# Substitutions in a nanobody against a YodL-like protein

The target is a YodL-like protein from Bacillus coahuilensis, or possibly one domain of it.

Target sequence: MWEKVAQKTFFEYELTLYQTEQFGDKKGYQLVHRDTILGSTHDFALEVLYKMLNVQDSIPADYKGRYVSTGDIVQIDEGRKGSTFYRLEVGGWNRINRIHLR

The binder is a nanobody (VHH), numbered sequentially along its chain rather than by an antibody scheme.

Starting sequence: QVQLVESGGGLVQAGGSLRLSCAASGNISLINEWGWYRQTPGSQRELVATINPFVAAGAGNTNYVDSVKGRFTISGDNAKNTVYLQMSSLKPEDTAVYYCNLLVYVIKKNKPEDYWGQGTQVTVSS

Computed backbone of the complex, before any changes:
Amino acid sequence: MWEKVAQKTFFEYELTLYQTEQFGDKKGYQLVHRDTILGSTHDFALEVLYKMLNVQDSIPADYKGRYVSTGDIVQIDEGRKGSTFYRLEVGGWNRINRIHLR
Amino acid sequence: QVQLVESGGGLVQAGGSLRLSCAASGNISLINEWGWYRQTPGSQRELVATINPFVAAGAGNTNYVDSVKGRFTISGDNAKNTVYLQMSSLKPEDTAVYYCNLLVYVIKKNKPEDYWGQGTQVTVSS
């Protein structure tokens, strides 16, 4: 599904946020949030999610995760194009192999 | 509540140049894209140029309508919440009211929204 604003076409990205039980864990990732974010690039969608879940006024009332921080993993699903995985590291989001989602 | 104010329009002879500016004020969440549009009486508003700060230069971060390619350049300064349109080799056909558009993503609503300026007149005399 796509939406026109100011004559611009947006793509739907399905973002799934995974966190470990405790900050610093290397395994035990669990889904803590899923959302659809409209945008034109992965970098934009990741920035939206980060701001949504790190600014108190924007955090959904039913969100149970920690503030988004280093070690967290986001899956971006683009339907038939498949999924891309990113981990938040010092300096930003880095693309990773799915095998790191343990 | 974002407000956009255009400036830099005016009367210029064919072959001349003008630089339009558009400054955004208010509580700006996440800027997605700037645009310049133009409109003549009796016609629909037409896209002139866009710039997307989340696309690298040289990777298609800008778009132009064919009639202005090579003559107009859009640029942005996100630190100043301002977009520019450098217009060169102006033709009488470029005469129009020019409007800036700012597309933002409103985080609390998880939706894009856009804002429009009031317009600035550009008149190119032969």

The site on the target combines a helical face bearing Phe44, Glu47, Val48, Lys51 and Met52, a strand from Asp35 to Leu38, and an N-terminal stretch that includes Val5, Lys8 and Phe10. All structures here are modeled, so every effect on binding is a prediction, not a measurement.

Each variant is compared with its parent, the best design up to that point.

## Phe54Leu/Ile107His

In the starting design, Phe54 in CDR2 rests on target Phe44, and Ile107 in CDR3 meets target Val48, Lys51 and Met52. Predicted affinity falls sharply, and the variant has no reliable binding pose. Polar histidine may suit this largely nonpolar patch poorly, though the lost aromatic ring could also matter.

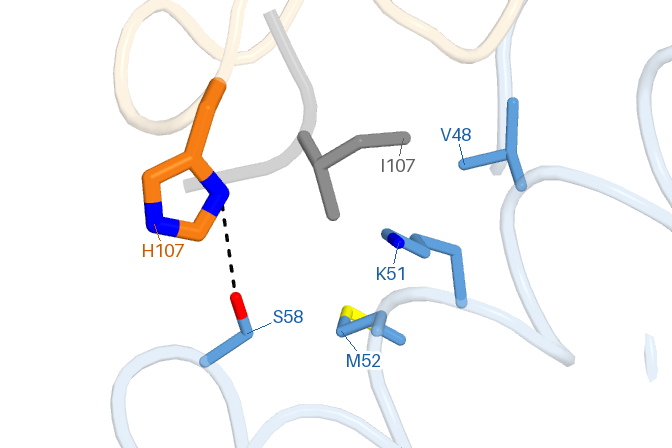
Ile107His near Val48, Lys51 and Met52, with the old side chain in gray, the new one in orange and target residues in blue. Only one of the repeated predictions is pictured each time, with dashes for its possible hydrogen bonds; only those that persist from model to model count as bonds in the text.

## Glu33Asp/Tyr105Asp/Pro112Ala

Glu33 in CDR1 forms a salt bridge with target Lys8. In CDR3, Tyr105 covers target Leu38, Phe44 and Val48 and hydrogen-bonds to the Leu38 backbone, while Pro112 touches target Val5, Phe10 and Leu38. The trio is predicted to diminish binding greatly, leaving the pose uncertain. Each side chain shrinks, plausibly costing both reach and hydrophobic contact.

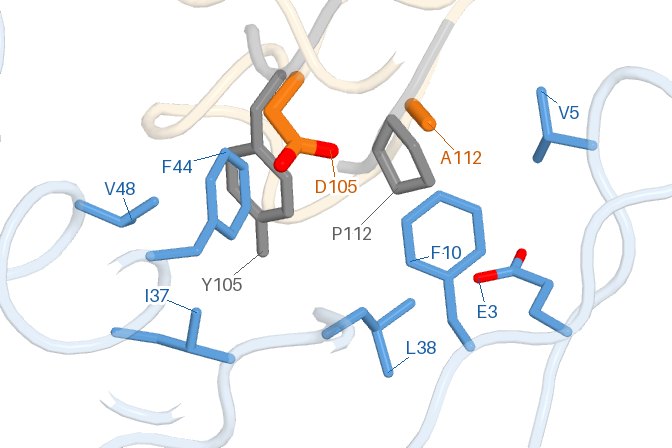
Tyr105Asp/Pro112Ala, laid onto the parent's pose, near target Val5, Phe10, Leu38 and Phe44.

## Leu103Gly/Ile107Arg

Leu103 in CDR3 lies against target Lys8 and Phe10, and Ile107 against the helical face. This variant is far less likely to bind, by the model, which cannot place it with confidence. Glycine removes a nonpolar side chain and arginine brings positive charge toward target Lys51; either could be responsible.

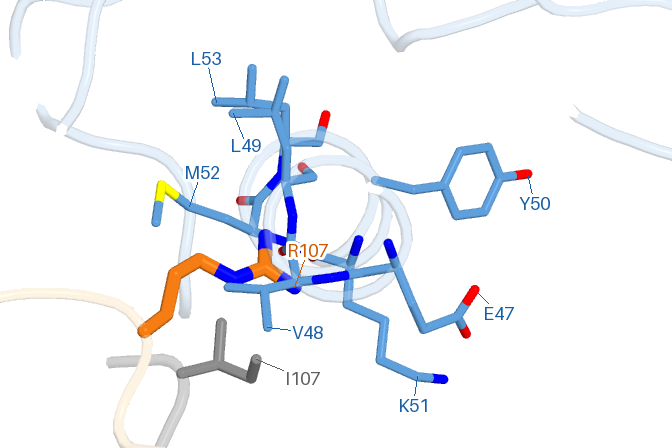
Ile107Arg, laid onto the parent's pose, near target Val48, Lys51 and Met52.

## Leu30Phe/Phe54Tyr/Pro112His

Leu30 in CDR1 touches target Phe44, Glu47, Val48 and Lys51. Phe54 shares target Phe44, and Pro112 sits by target Val5, Phe10 and Leu38. Predicted affinity is much lower, and no dependable pose emerges. All three replacements are larger, so crowding is one possible cause.

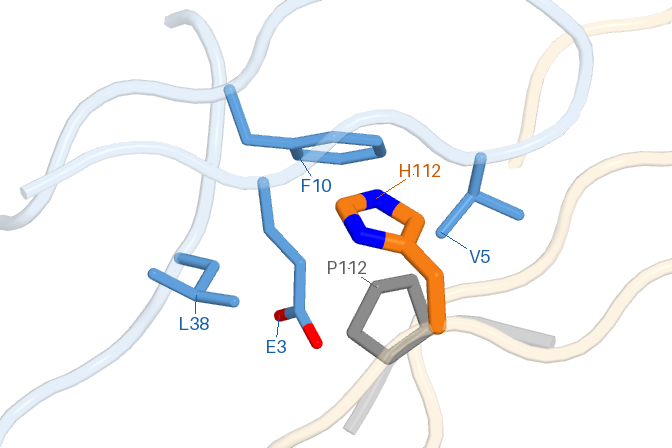
Pro112His, laid onto the parent's pose, near target Val5, Phe10 and Leu38.

## Leu30Phe/Leu103Phe

These leucines meet different parts of the target: Leu30 the helical face, Leu103 the Lys8 and Phe10 side chains. Replacing both is predicted to be very harmful, and the binding geometry becomes unclear. Since the positions stay hydrophobic, bulk or shape is the likelier problem.

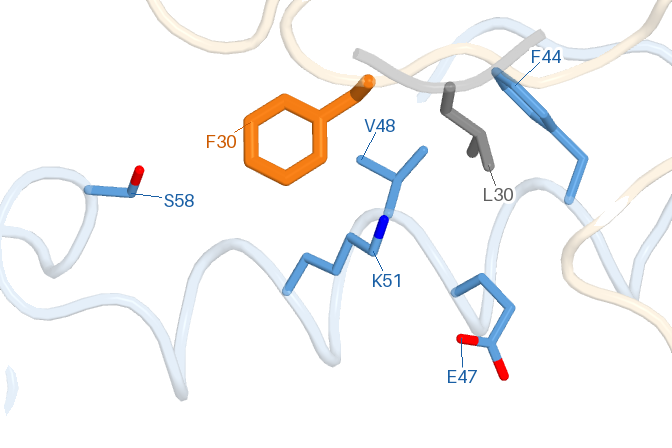
Leu30Phe beside target Phe44, Glu47, Val48 and Lys51.

## Asn52Asp/Ile107Leu

Asn52 in CDR2 hydrogen-bonds to target Ser40, and Ile107 contacts target Val48, Lys51 and Met52. Predicted affinity rises, and this variant becomes the parent.

Asp52 keeps the Ser40 bond and adds a salt bridge to target Lys8, which also gains a hydrogen bond from binder Asn32. Leu107 holds target Val48 and Lys51. The new charge pair is an appealing explanation, but the two substitutions are not tested separately.

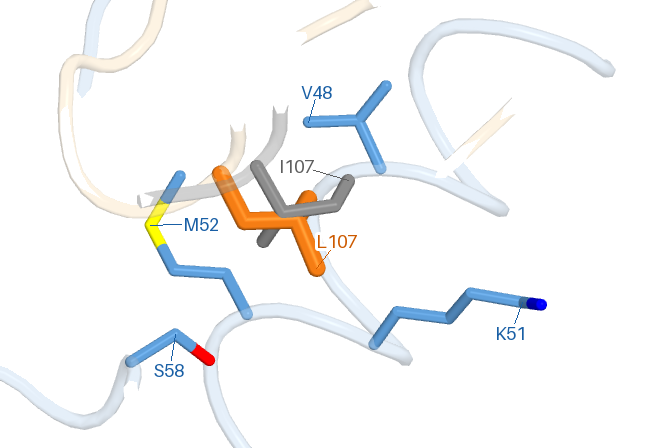
Ile107Leu beside target Val48, Lys51 and Met52.

## Asn32Ser

Asn32 in CDR1 now hydrogen-bonds to target Lys8 and leans on target Phe10 and Phe44. With serine, predicted affinity falls steeply and the pose is no longer trustworthy. In this parent, the shorter side chain may be unable to maintain the bond to Lys8.

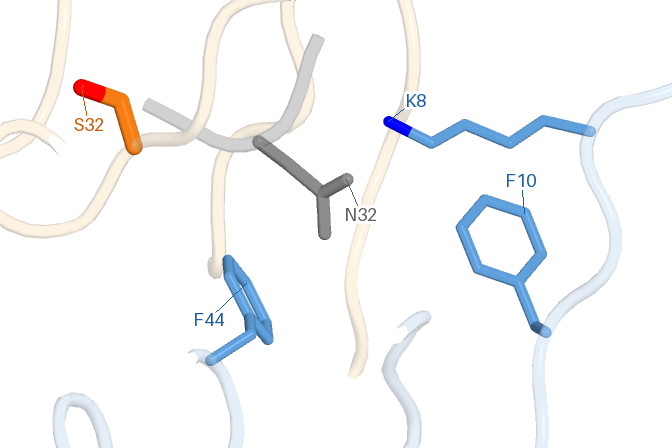
Asn32Ser near target Lys8, Phe10 and Phe44.

## Asn32His/Phe54Val/Asn110Leu

Asn32 bonds to target Lys8, and Phe54 spans target Asp43, Phe44 and Glu47. Asn110 in CDR3 hydrogen-bonds to target Asp35 and the Thr36 backbone and touches Met52. The combination is predicted to diminish binding severely, with no settled pose. Leucine's side chain cannot hydrogen-bond and valine covers less than phenylalanine, so several losses may add up.

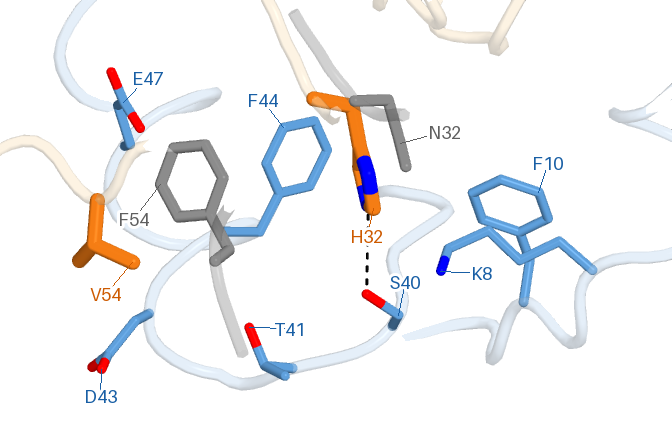
Asn32His/Phe54Val near target Lys8, Phe10, Asp43, Phe44 and Glu47.

## Leu30Val

Leu30 sits against target Phe44, Glu47, Val48 and Lys51. Valine is predicted to be helpful, and the variant takes over as parent.

Val30 keeps these contacts except Lys51, which now hydrogen-bonds to the backbone of binder Ser29. Target Lys4 gains a salt bridge with binder Glu33 and a contact with framework Tyr37. Meanwhile, binder Asn32 loses its bond to target Lys8, and Leu107 leaves target Val48. The smaller side chain may let the nanobody settle into a better fit.

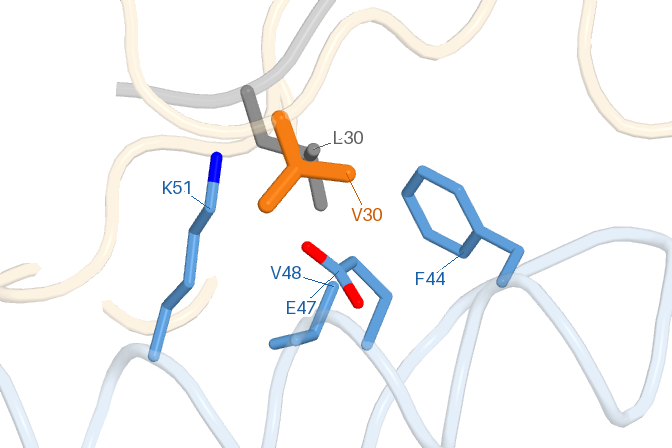
Leu30Val against target Phe44, Glu47, Val48 and Lys51.

## Tyr105Arg/Leu107Val

Tyr105 lies among target Ile37, Leu38, Phe44 and Val48, bonded to the Leu38 backbone. Leu107 reaches target Lys51, Met52 and Ser58. Predicted affinity is far lower, and the model finds no convincing arrangement. Arginine would put a charge in a hydrophobic patch, and valine may be too short for its partners.

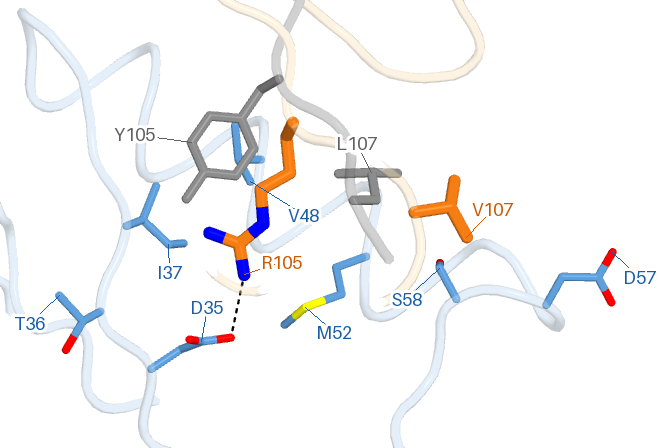
Tyr105Arg/Leu107Val near target Ile37, Val48, Met52 and Ser58.

## Tyr105Asp

Here only Tyr105 changes, the residue joining the target's Ile37 and Leu38 to its Phe44 and Val48. The variant is much less likely to bind, by the model.

Asp105 still touches Phe44 and Val48 but loses the strand, including the backbone hydrogen bond. Binder Asn110 picks up contacts with that strand, and the bond to target Ser40 passes from binder Asp52 to Asn32, evidently without compensating. The patch appears to need a large ring that can also hydrogen-bond.

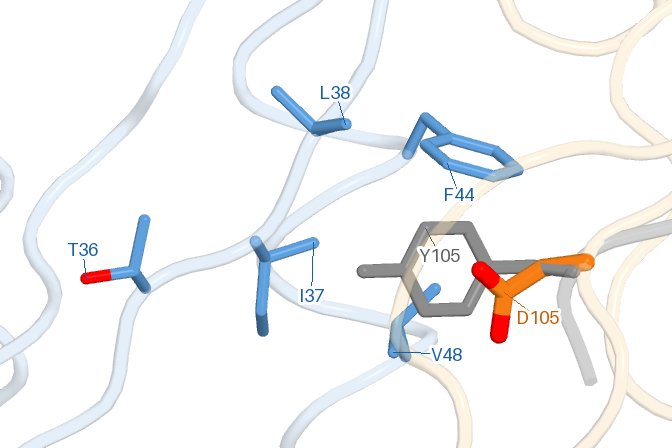
Tyr105Asp among target Ile37, Leu38, Phe44 and Val48.

## Glu113Asp

Glu113 in CDR3 only grazes target Val5. Shortening it makes predicted affinity fall dramatically, and the pose becomes unreliable. So slight a contact does not explain the result, although an effect on loop shape is possible.

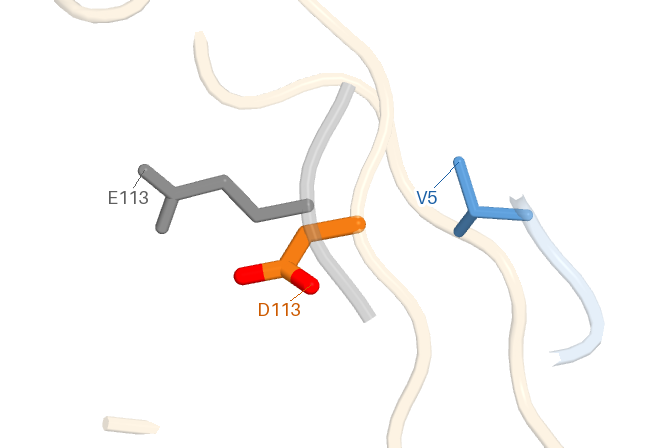
Glu113Asp near target Val5.

## Tyr105Leu/Asp114Glu

Tyr105 bridges the target's strand and helix. Asp114 in CDR3 touches target Lys4 and Val5, bonds to the Lys4 backbone, and lies near the like-charged target Glu3. The pair is predicted to be highly harmful, with no credible pose. Leucine lacks tyrosine's ring and hydroxyl, while the longer glutamate may disturb the backbone bond.

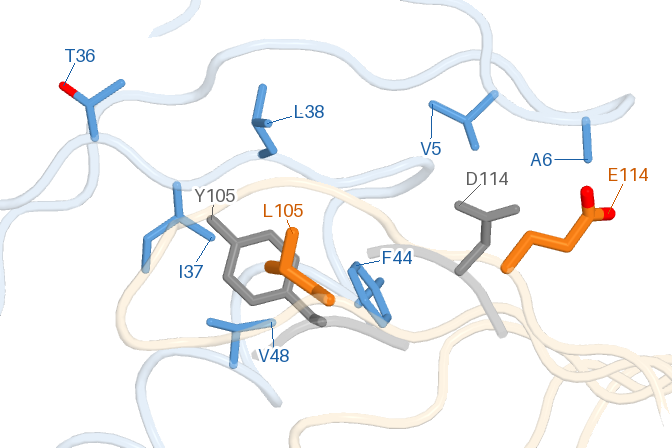
Tyr105Leu/Asp114Glu near target Val5, Ile37, Leu38, Phe44 and Val48.

## Phe54Tyr

Phe54 lies across target Asp43, Phe44 and Glu47. Adding a hydroxyl is predicted to be harmless but brings no clear gain, so the parent keeps phenylalanine.

Tyr54 has the same partners, though binder Pro112 slips off target Leu38. Either ring seems to serve, hinting that the trouble in Leu30Phe/Phe54Tyr/Pro112His, on an earlier parent, lies with the other substitutions.

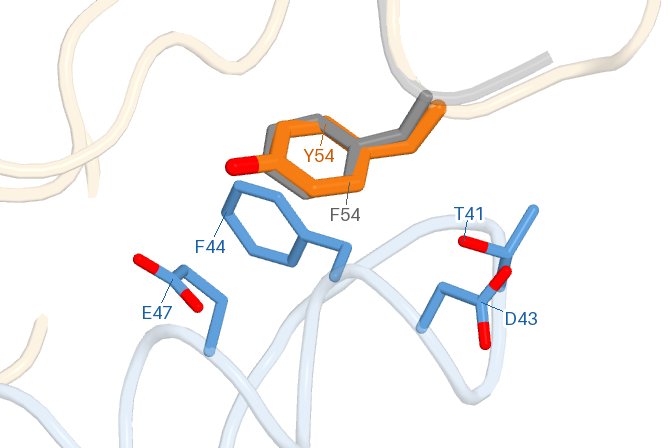
Phe54Tyr beside target Asp43, Phe44 and Glu47.

## Asn32Ser/Ala56Gly/Val106Asn

Asn32 touches target Lys8 and Phe44, while Ala56 in CDR2 and Val106 in CDR3 make no lasting target contact. Together the substitutions are predicted to boost binding, and all three pass into the new parent.

Ser32 retains only Phe44, Gly56 and Asn106 remain clear of the target, and binder Asp114 loses target Val5. These contacts do not explain the gain. Serine may be tolerated now because Asn32 has already lost its bond to Lys8, or the accompanying substitutions may reshape the loops.

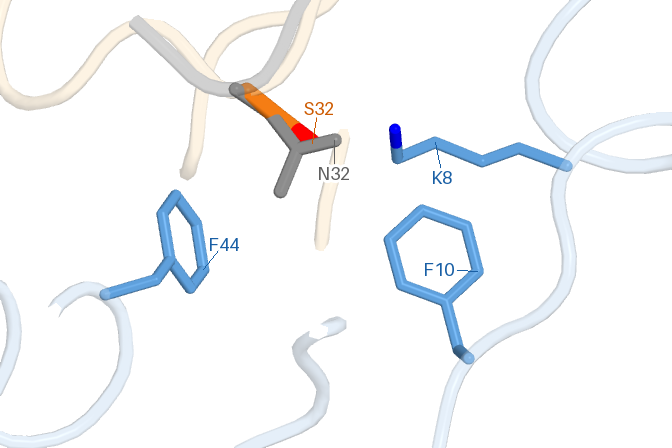
Asn32Ser near target Lys8, Phe10 and Phe44.

## Val30Leu/Asp52Asn

Val30 meets target Phe44, Glu47 and Val48, and Asp52 engages target Lys8 and Ser40. Restoring both starting residues leaves predicted affinity much lower.

Leu30 regains target Lys51, but binder Ser29 loses its bond to that lysine. Asn52 makes no stable contact. The loss of these polar links probably outweighs the extra packing.

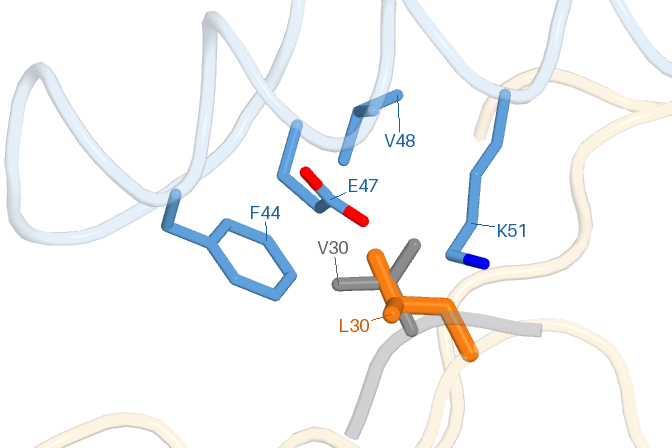
Val30Leu beside target Phe44, Glu47, Val48 and Lys51.

## Ser32His/Phe54Leu/Asn101Gly

Ser32 touches target Phe44, Phe54 covers target Asp43, Phe44 and Glu47, and Asn101 in CDR3 contacts target Lys4. Predicted affinity falls by a wide margin.

His32 reaches target Lys8, Phe10 and Phe44 and bonds to Ser40. However, Leu54 keeps only Phe44, and Gly101 merely brushes Lys4. Binder Asp52 loses its salt bridge, and Ser29 its bond to target Lys51. Histidine's added contacts may come at the expense of more useful ones, though its share of the loss is unknown.

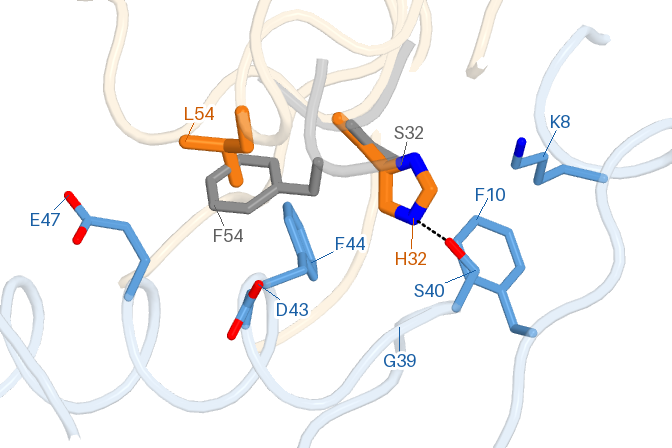
Ser32His/Phe54Leu near target Lys8, Phe10, Ser40, Asp43, Phe44 and Glu47.

## Ser32Asn/Asp52Asn

Ser32 rests by target Phe44, while Asp52 pairs with target Lys8 and bonds to Ser40. The two asparagines are predicted to diminish binding, though less drastically than the preceding variant.

Asn32 still meets only Phe44, and Asn52 just skims Ser40. Binder Asn101 gains a hydrogen bond to target Lys4 as Tyr37 loses one, and the bond from binder Ser29 to target Lys51 disappears. The missing charge at 52 is a likely contributor.

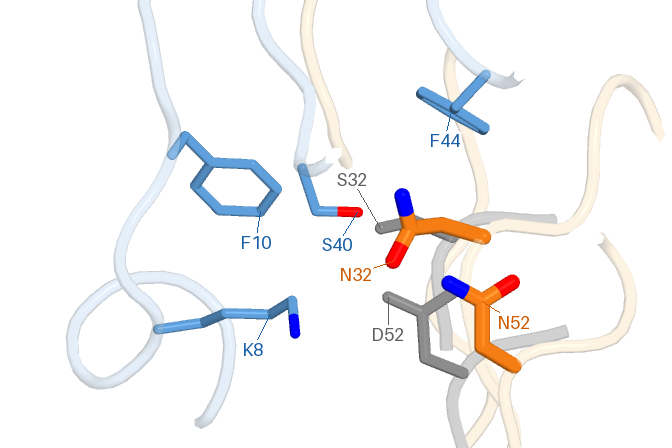
Ser32Asn/Asp52Asn near target Lys8, Ser40 and Phe44.

## Val30Leu/Asp52Asn/Val55Thr

Val30 sits on the helical face, Asp52 holds target Lys8 and Ser40, and Val55 in CDR2 lightly contacts target Thr41. By the model, this variant is far less likely to bind.

Leu30 again reaches target Lys51 as binder Ser29 lets go of it. Asn52 forms no salt bridge, and Thr55 only grazes target Asp43, which binder Phe54 no longer contacts. The resemblance to Val30Leu/Asp52Asn suggests that those reversions drive the loss.

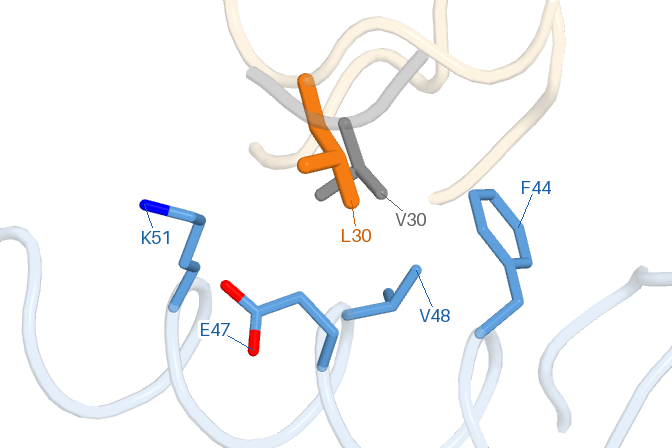
Val30Leu near target Phe44, Glu47, Val48 and Lys51.

## The resulting design

The best design carries Leu30Val/Asn32Ser/Asn52Asp/Ala56Gly/Val106Asn/Ile107Leu. Its predicted affinity is far higher than that of the starting nanobody, and its interface is modeled with confidence.

Final sequence: QVQLVESGGGLVQAGGSLRLSCAASGNISVISEWGWYRQTPGSQRELVATIDPFVGAGAGNTNYVDSVKGRFTISGDNAKNTVYLQMSSLKPEDTAVYYCNLLVYNLKKNKPEDYWGQGTQVTVSS

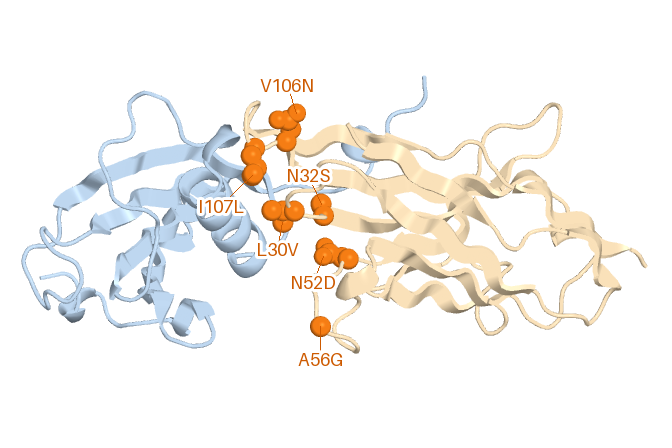
The whole final complex, with the target in pale blue, the binder in pale orange and side chains that differ from the start as orange spheres.

## What this target wants from a binder

The predictions favor a closely fitted hydrophobic center. Binder Tyr105 covers target Ile37, Leu38, Phe44 and Val48 while bonding to the strand's backbone. Around the target's Phe44, the binder does best with a compact valine at 30 and an aromatic ring at 54. Binder Leu103 and Pro112 cover target Val5 and Phe10, and Leu107 meets target Lys51 and Met52, although these three are only tested in combinations.

At the rim, the predictions favor acidic partners for the target's lysines: Asp52 for Lys8, and Glu33 for Lys4 and Lys8. The best design also keeps hydrogen bonds from binder Ser29 to target Lys51, from Asn110 to the target strand, and from Tyr37 and Asp114 to target Lys4. Serine at binder position 32 is favored only in the later context, alongside Val30, Gly56 and Asn106.

The predictions argue against replacing Tyr105, especially with aspartate, and against shortening Glu113. Combinations that enlarge position 30, neutralize Asp52, remove the ring at 54, or put histidine or arginine at 107 are also disfavored.